Scientist: The target is an HTH deoR-type domain-containing protein from an unclassified Marinomonas, and the site is a helical surface with adjoining loops.

Target sequence: MKQTDNGIKKRALIATNERRQKILFLVEIEGEVSSHQLSQRFKISEKAIVRDLTTLEEANLLRQTSDGARCRE

Starting nanobody, numbered sequentially: QVQLVESGGGLVQPGGSLRLSCAASGSIFSRSVMGWYRQAPGKQRELVAHILSRGIGFYADSVKGRFTISRDNAKNTVYLQMNSLKPEDTAVYYCNEILVSFRGDTLSLDPREDSWGQGTQVTVSS

Computed backbone of the complex, before any changes:
Amino acid sequence: MKQTDNGIKKRALIATNERRQKILFLVEIEGEVSSHQLSQRFKISEKAIVRDLTTLEEANLLRQTSDGARCRE
Amino acid sequence: QVQLVESGGGLVQPGGSLRLSCAASGSIFSRSVMGWYRQAPGKQRELVAHILSRGIGFYADSVKGRFTISRDNAKNTVYLQMNSLKPEDTAVYYCNEILVSFRGDTLSLDPREDSWGQGTQVTVSS
């Protein structure tokens, strides 16, 4: 997926949430992460994690899987 | 072994624009996280922006909305477009690889200390 849809939209989403930035770095490093793993790492509910992943996918920064997320192509 | 050469700095009036380039020679990994740092006289070097291998950029609060980091992996080059420049942006700008690690939920972003280039001077004055 192209990163150029709207640089302002991407920057705004990333800039407002430190946890979302960390999720992107984890996906960069590990390729794929699970919602359970993220929930344990950040000590928050999986529901909160899924909200973060949905926000990041809507911004085209990752792809959700059935149980987590991975890098976009 | 990896050498980083910054360019594109100069003297510009407030409100002006500059585009910095960072060319890597030797080997560079297209999977690397790259960053731009700056150091003003008498201050510590600070991370200004960084970019993931896939082109997702992150910015310090002081430059959000004005600076844009980008990369061309085929040319082993990272760019920093600087718009709406202010006198407080005056500094020597450096690029570097960023080593990313986690311990628990703690993110560490550490520059590769053995690869700093000479930097490029940006001066913003009326």

Colleague: Every structure and effect on binding here is computed, not measured. The binder surrounds target Phe25 with Val33 from CDR1, His50, Leu52 and Phe58 from CDR2, and Val100, Phe102, Leu107 and Leu109 from CDR3. Each mutant is compared with the template, the best design so far.

Scientist: Would binder Val33 to Ser with Leu107 to Ile hold the target more firmly?

Colleague: No, less firmly, by prediction. Both original residues touch target Phe25, and Leu107 also meets target Lys22. The mutant has no reliable pose, and neither edit can be singled out.

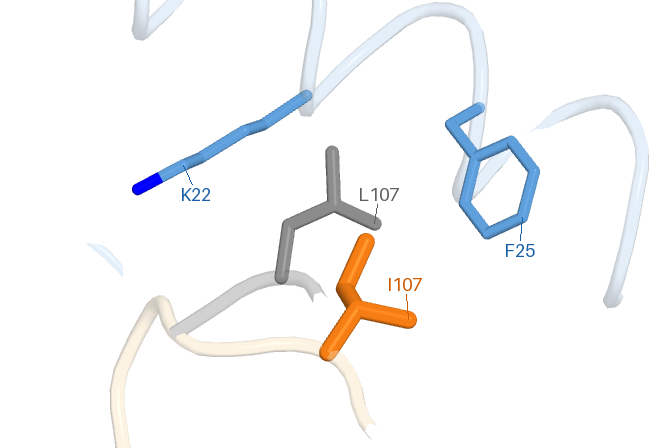
Leu107 to Ile beside target Lys22 and Phe25, with the old side chain gray, the new orange and target residues blue. Dashes in these pictures mark polar contacts in a single prediction; the text follows the consensus of the predictions, so the two can differ.

Scientist: Is Val33 to Thr an improvement?

Colleague: No, a predicted regression, with uncertain placement. Threonine keeps valine's shape but swaps a methyl for a hydroxyl, which probably suits target Phe25 less well.

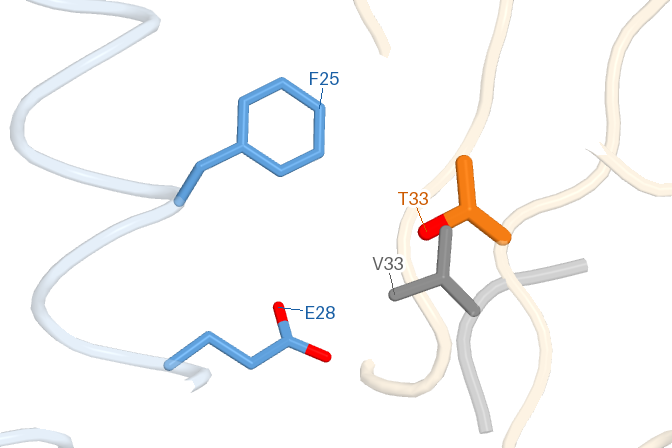
Val33 to Thr beside target Phe25 and Glu28.

Scientist: Phe102 to Gln: tighter, looser or the same?

Colleague: Looser, as modelled. Phenylalanine lies against target Lys22, Phe25, Leu26 and Ile29. Glutamine's contacts are unresolved, but a polar amide seems a poor match for this largely hydrophobic patch.

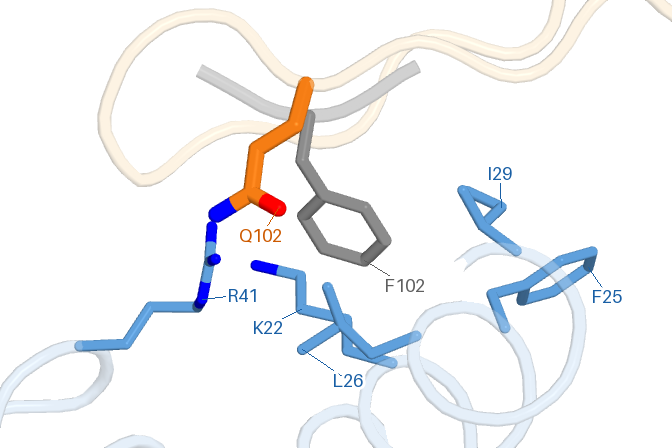
Phe102 to Gln, overlaid on the template pose, with target Lys22, Phe25, Leu26 and Ile29.

Scientist: Would Ser53 to Gly, Arg54 to Tyr, Phe102 to Trp and Leu109 to Pro grip more firmly?

Colleague: Less firmly, the prediction says. Binder Ser53 and Arg54 hydrogen-bond to target Glu28 and the Arg72 backbone respectively, while the other two touch target Phe25. Without a dependable new pose, the cause stays open.

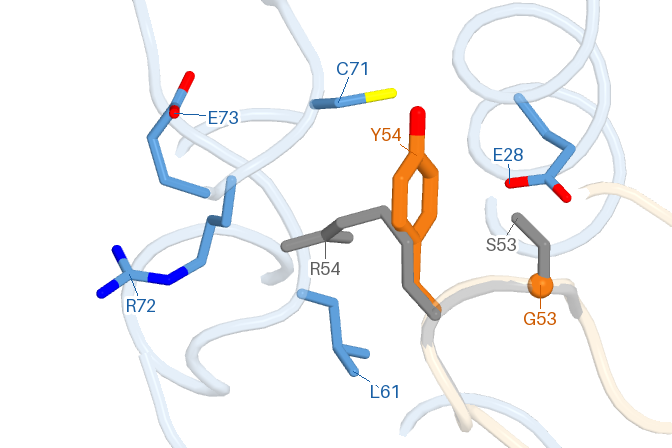
Arg54 to Tyr and Ser53 to Gly, overlaid on the template pose, with target Glu28, Cys71 and Arg72.

Scientist: Does Leu52 to Ile improve binding?

Colleague: No, it is a computed regression. Leucine rests on target Phe25 and Glu28. Isoleucine branches nearer the backbone and may fit less well, though no clear pose confirms that.

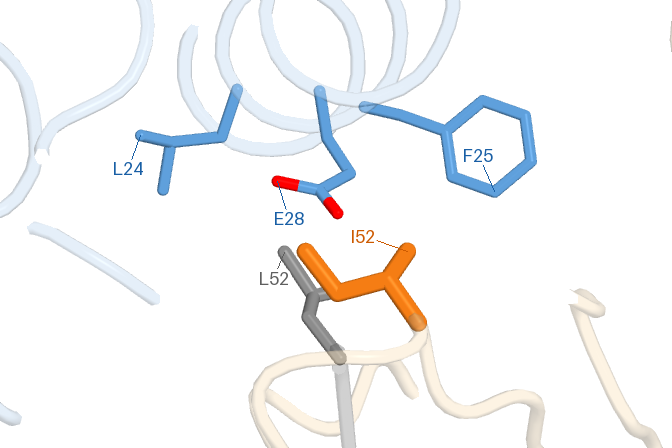
Leu52 to Ile beside target Leu24, Phe25 and Glu28.

Scientist: Your verdict on Phe102 to Tyr?

Colleague: Predicted looser, with no settled pose. Only a hydroxyl is added, so the patch around target Leu26 and Ile29 may disfavor its polarity or extra length.

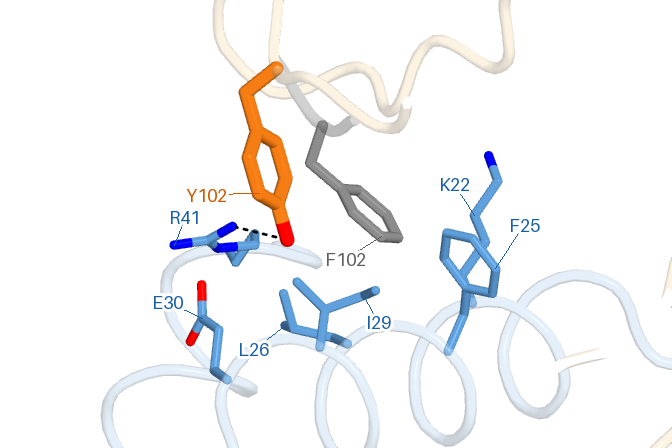
Phe102 to Tyr beside target Lys22, Phe25, Leu26 and Ile29.

Scientist: Would Arg54 to Trp with Gly55 to Tyr hold more firmly?

Colleague: Yes, more firmly in the model, and this becomes the template. Arginine touches target Cys71 and bonds to the Arg72 backbone; tryptophan lies against target Arg72 and Glu73, hydrogen-bonding to the latter. Where glycine has no steady contact, tyrosine meets target Leu61, Arg72 and Glu73, and hydrogen-bonds to Glu28 and the Arg72 backbone.

Binder Ile56 moves from target Leu61 to Leu24 and Glu28, while binder Ser53 loses its hydrogen bonds. Together, the rings plausibly compensate by covering more surface.

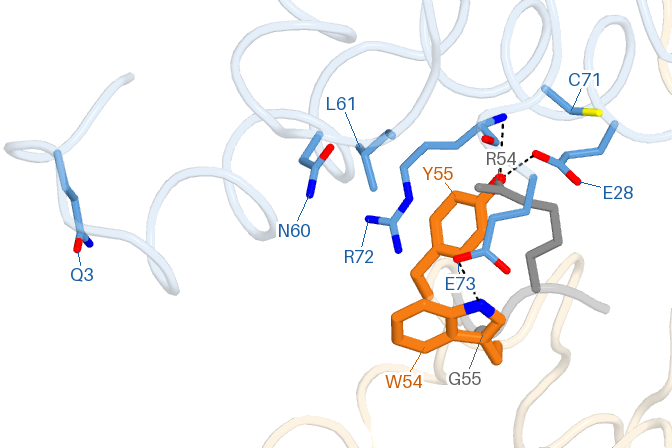
Gly55 to Tyr and Arg54 to Trp beside target Glu28, Leu61, Arg72 and Glu73.

Scientist: Is Gly104 to Asp, in CDR3, an improvement?

Colleague: No, a large predicted regression. Glycine makes a backbone hydrogen bond with target Arg41. The mutant cannot be placed reliably; perhaps the loop needs glycine's flexibility.

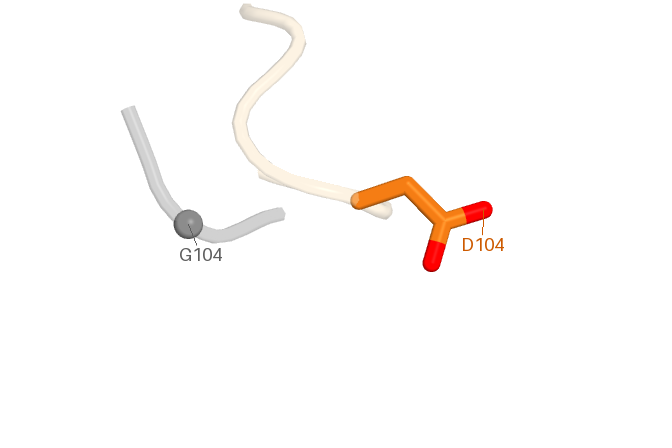
Gly104 to Asp, overlaid on the template pose, with no target residue close enough to draw.

Scientist: Leu52 to Asp with Tyr55 to Asn: tighter or looser?

Colleague: Far looser, as computed, with the new contacts unknown. Aspartate could repel target Glu28, which leucine touches, and asparagine lacks the ring covering target Leu61 and Arg72. Either could matter.

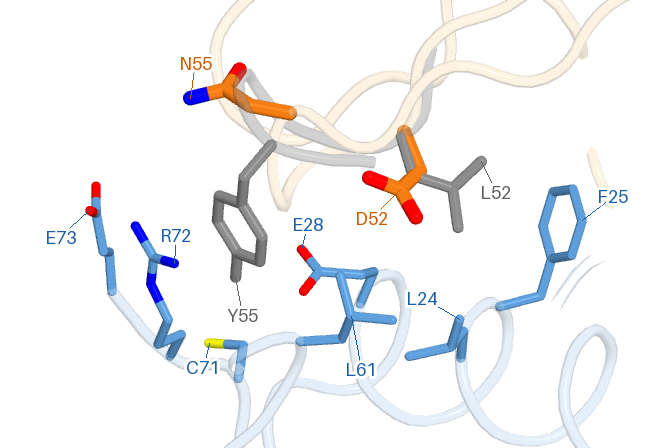
Tyr55 to Asn and Leu52 to Asp, overlaid on the template pose, with target Phe25, Glu28, Leu61 and Arg72.

Scientist: Would Leu52 to Arg, Phe58 to Leu, Phe102 to Pro and Asp105 to Arg strengthen the hold?

Colleague: No, the expected hold is much weaker, and the pose uncertain. Three contacts with target Phe25 are altered at once, and binder 105 turns positive near target Lys22. Their effects cannot be separated.

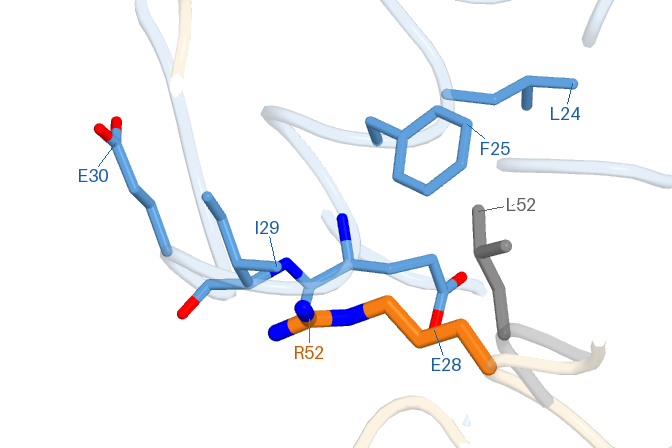
Leu52 to Arg, overlaid on the template pose, with target Leu24, Phe25 and Glu28.

Scientist: Do Leu52 to Ile, Ser53 to Phe, Phe102 to Val and Thr106 to Leu improve things?

Colleague: No, predicted binding falls sharply, without a trustworthy pose. Binder Ser53 and Thr106 only graze the target, so disturbed packing of 52 and 102 against target Phe25 is a plausible but unproven cause.

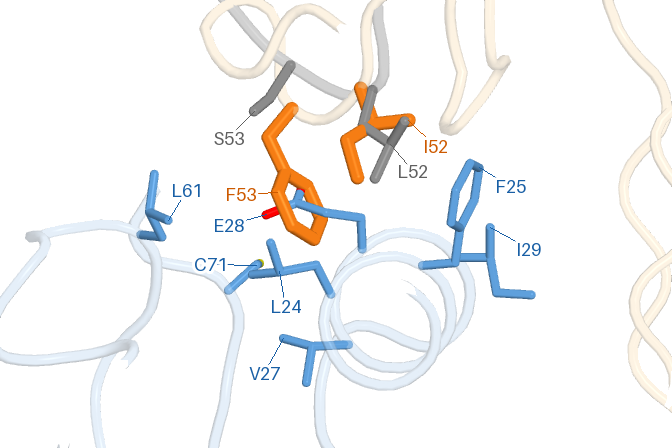
Leu52 to Ile and Ser53 to Phe, overlaid on the template pose, with target Leu24, Phe25 and Glu28.

Scientist: And the verdict on Ile56 to Glu?

Colleague: Looser, by prediction. This CDR2 isoleucine leans on target Leu24 and Glu28. Glutamate's placement is unclear, but it may trade hydrophobic contact for charge repulsion.

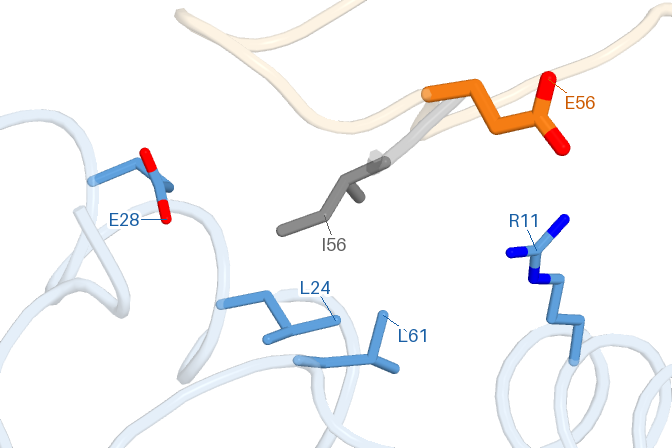
Ile56 to Glu, overlaid on the template pose, with target Leu24, Glu28 and Leu61.

Scientist: Would Leu52 to Phe hold more firmly?

Colleague: Yes, far more firmly as modelled, so it joins the template. Like leucine, it touches target Leu24, Phe25 and Glu28, but its broad ring probably fills the space better. The pose shifts: binder Val33 reaches target Glu28, and binder Ser53 regains both hydrogen bonds to it. Meanwhile binder Trp54 loses its bond to target Glu73, and binder Tyr55 lets go of target Glu28 and Leu61.

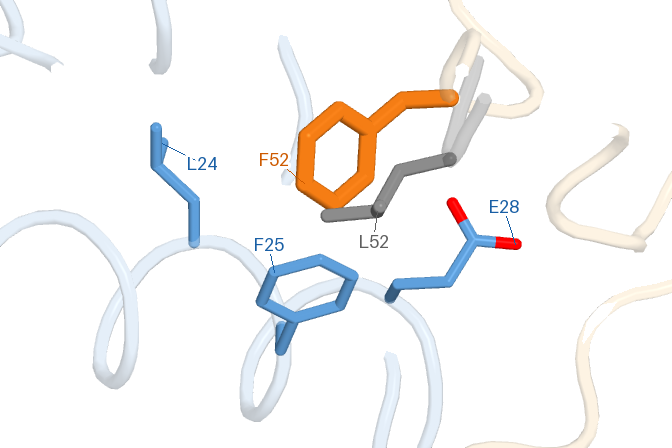
Leu52 to Phe beside target Leu24, Phe25 and Glu28.

Scientist: Is Phe52 to Ile with Ser53 to Lys an improvement?

Colleague: No, a large computed regression, with no clear pose. Both the ring and the serine bonding to target Glu28 are replaced, and lysine's complementary charge apparently cannot compensate.

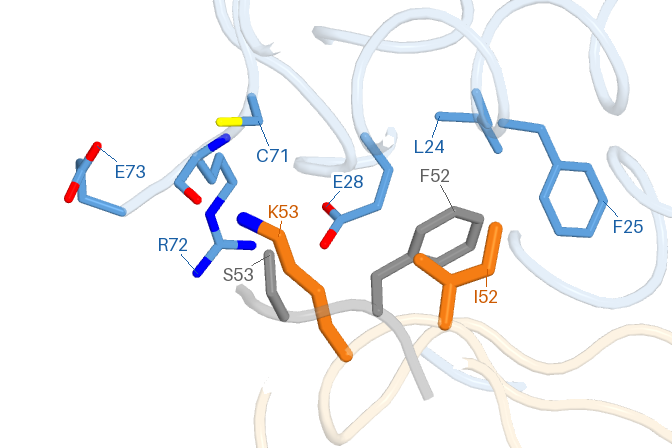
Phe52 to Ile and Ser53 to Lys beside target Leu24, Phe25 and Glu28.

Scientist: Asp110 to Thr: tighter, looser or unchanged?

Colleague: Predicted far looser, with no reliable placement. This CDR3 aspartate has no lasting target contact, so contacts don't explain it.

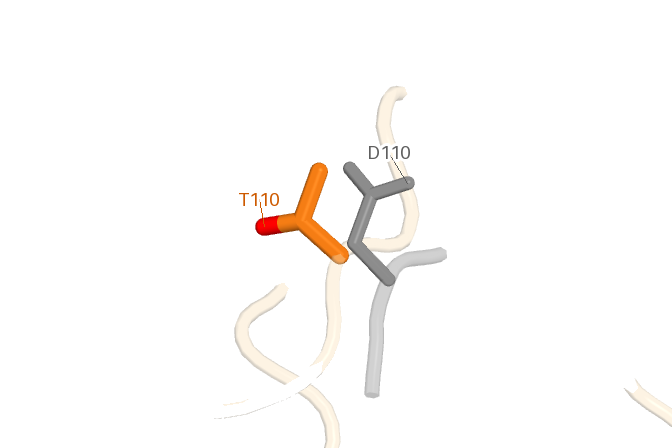
Asp110 to Thr, with no target residue close enough to draw.

Scientist: Would Ser32 to Val grip more firmly?

Colleague: No, far less firmly in the model. This CDR1 serine only brushes target Glu28, and the mutant's pose is unresolved, leaving the drop unexplained.

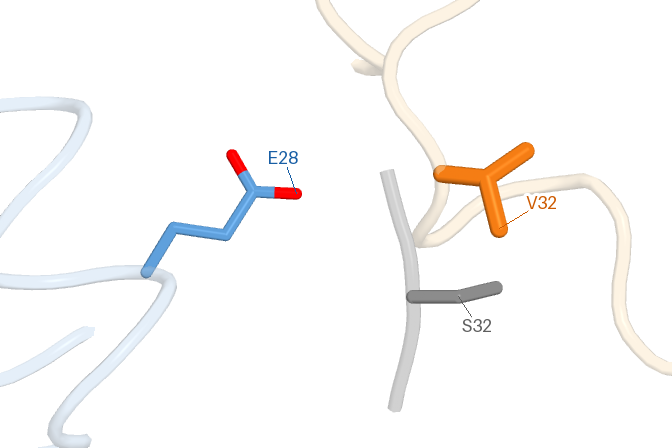
Ser32 to Val beside target Glu28.

Scientist: Do binder Ile28 to Asp, Ser32 to Arg, Tyr55 to Gly and Asp110 to Thr improve binding?

Colleague: Yes, a predicted improvement, and all four enter the template. Before and after, binder 32 just grazes target Glu28 and the others make no steady contact. Binder Ile56 gains contact with target Leu24, but no single edit earns the credit. Asp110 to Thr, costly alone, is tolerated in this company.

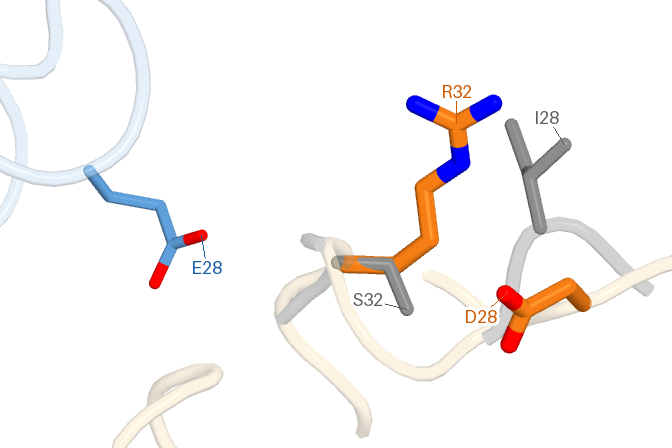
Binder Ser32 to Arg and Ile28 to Asp, with target Glu28.

Scientist: Your verdict on Val33 to His?

Colleague: Far looser, as computed. Histidine keeps valine's contacts with target Phe25 and Glu28 and adds a hydrogen bond to Glu28, but the pose shifts. Binder Trp54 gains target Leu24 and Phe25, while binder His50 loses target Phe25 and binder Phe52 loses target Leu24 and Glu28. That lost packing probably outweighs the new bond.

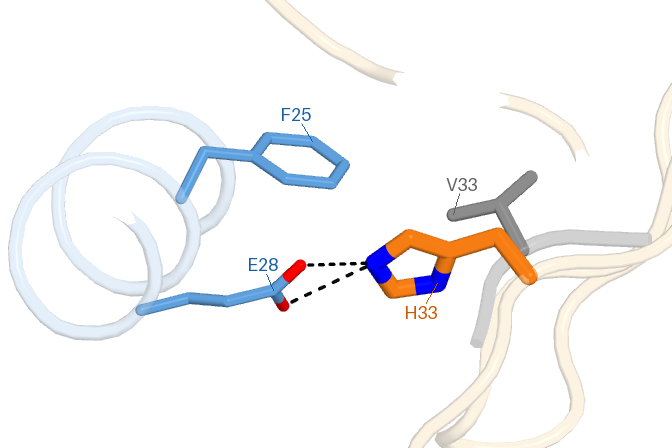
Val33 to His, with the old binder overlaid on the new pose, beside target Phe25 and Glu28.

Scientist: Which design is best overall?

Colleague: The one carrying Asp28, Arg32, Phe52, Trp54 and Thr110, with Gly55 restored. It is predicted to bind far better than the start, with a confidently modelled interface.

Its sequence: QVQLVESGGGLVQPGGSLRLSCAASGSDFSRRVMGWYRQAPGKQRELVAHIFSWGIGFYADSVKGRFTISRDNAKNTVYLQMNSLKPEDTAVYYCNEILVSFRGDTLSLTPREDSWGQGTQVTVSS

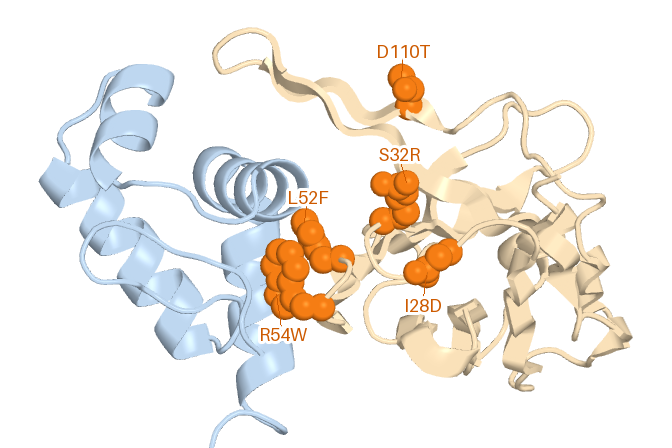
The final complex, target pale blue and binder pale orange, with side chains that differ from the start as orange spheres.

Scientist: So what does this target want from a binder?

Colleague: The predictions favor a largely hydrophobic collar around target Phe25: phenylalanines at binder 52 and 102 and a small, nonpolar valine at 33, supported by His50, Val100, Leu107 and Leu109. Binder Ile56 and Phe58 cover target Leu24 and Leu61, while binder Trp54 reaches target Val27, Glu28, Cys71 and Arg72. Hydrogen bonds link binder Ser53, Gly104 and Asp105 to target Glu28, Arg41 and Lys22, respectively.

They disfavor polar replacements at binder 33 and 102, isoleucine at 52, and acids at 56 or 104. They also caution against gaining a hydrogen bond at the expense of central packing, or assuming that positions with little target contact are free to change.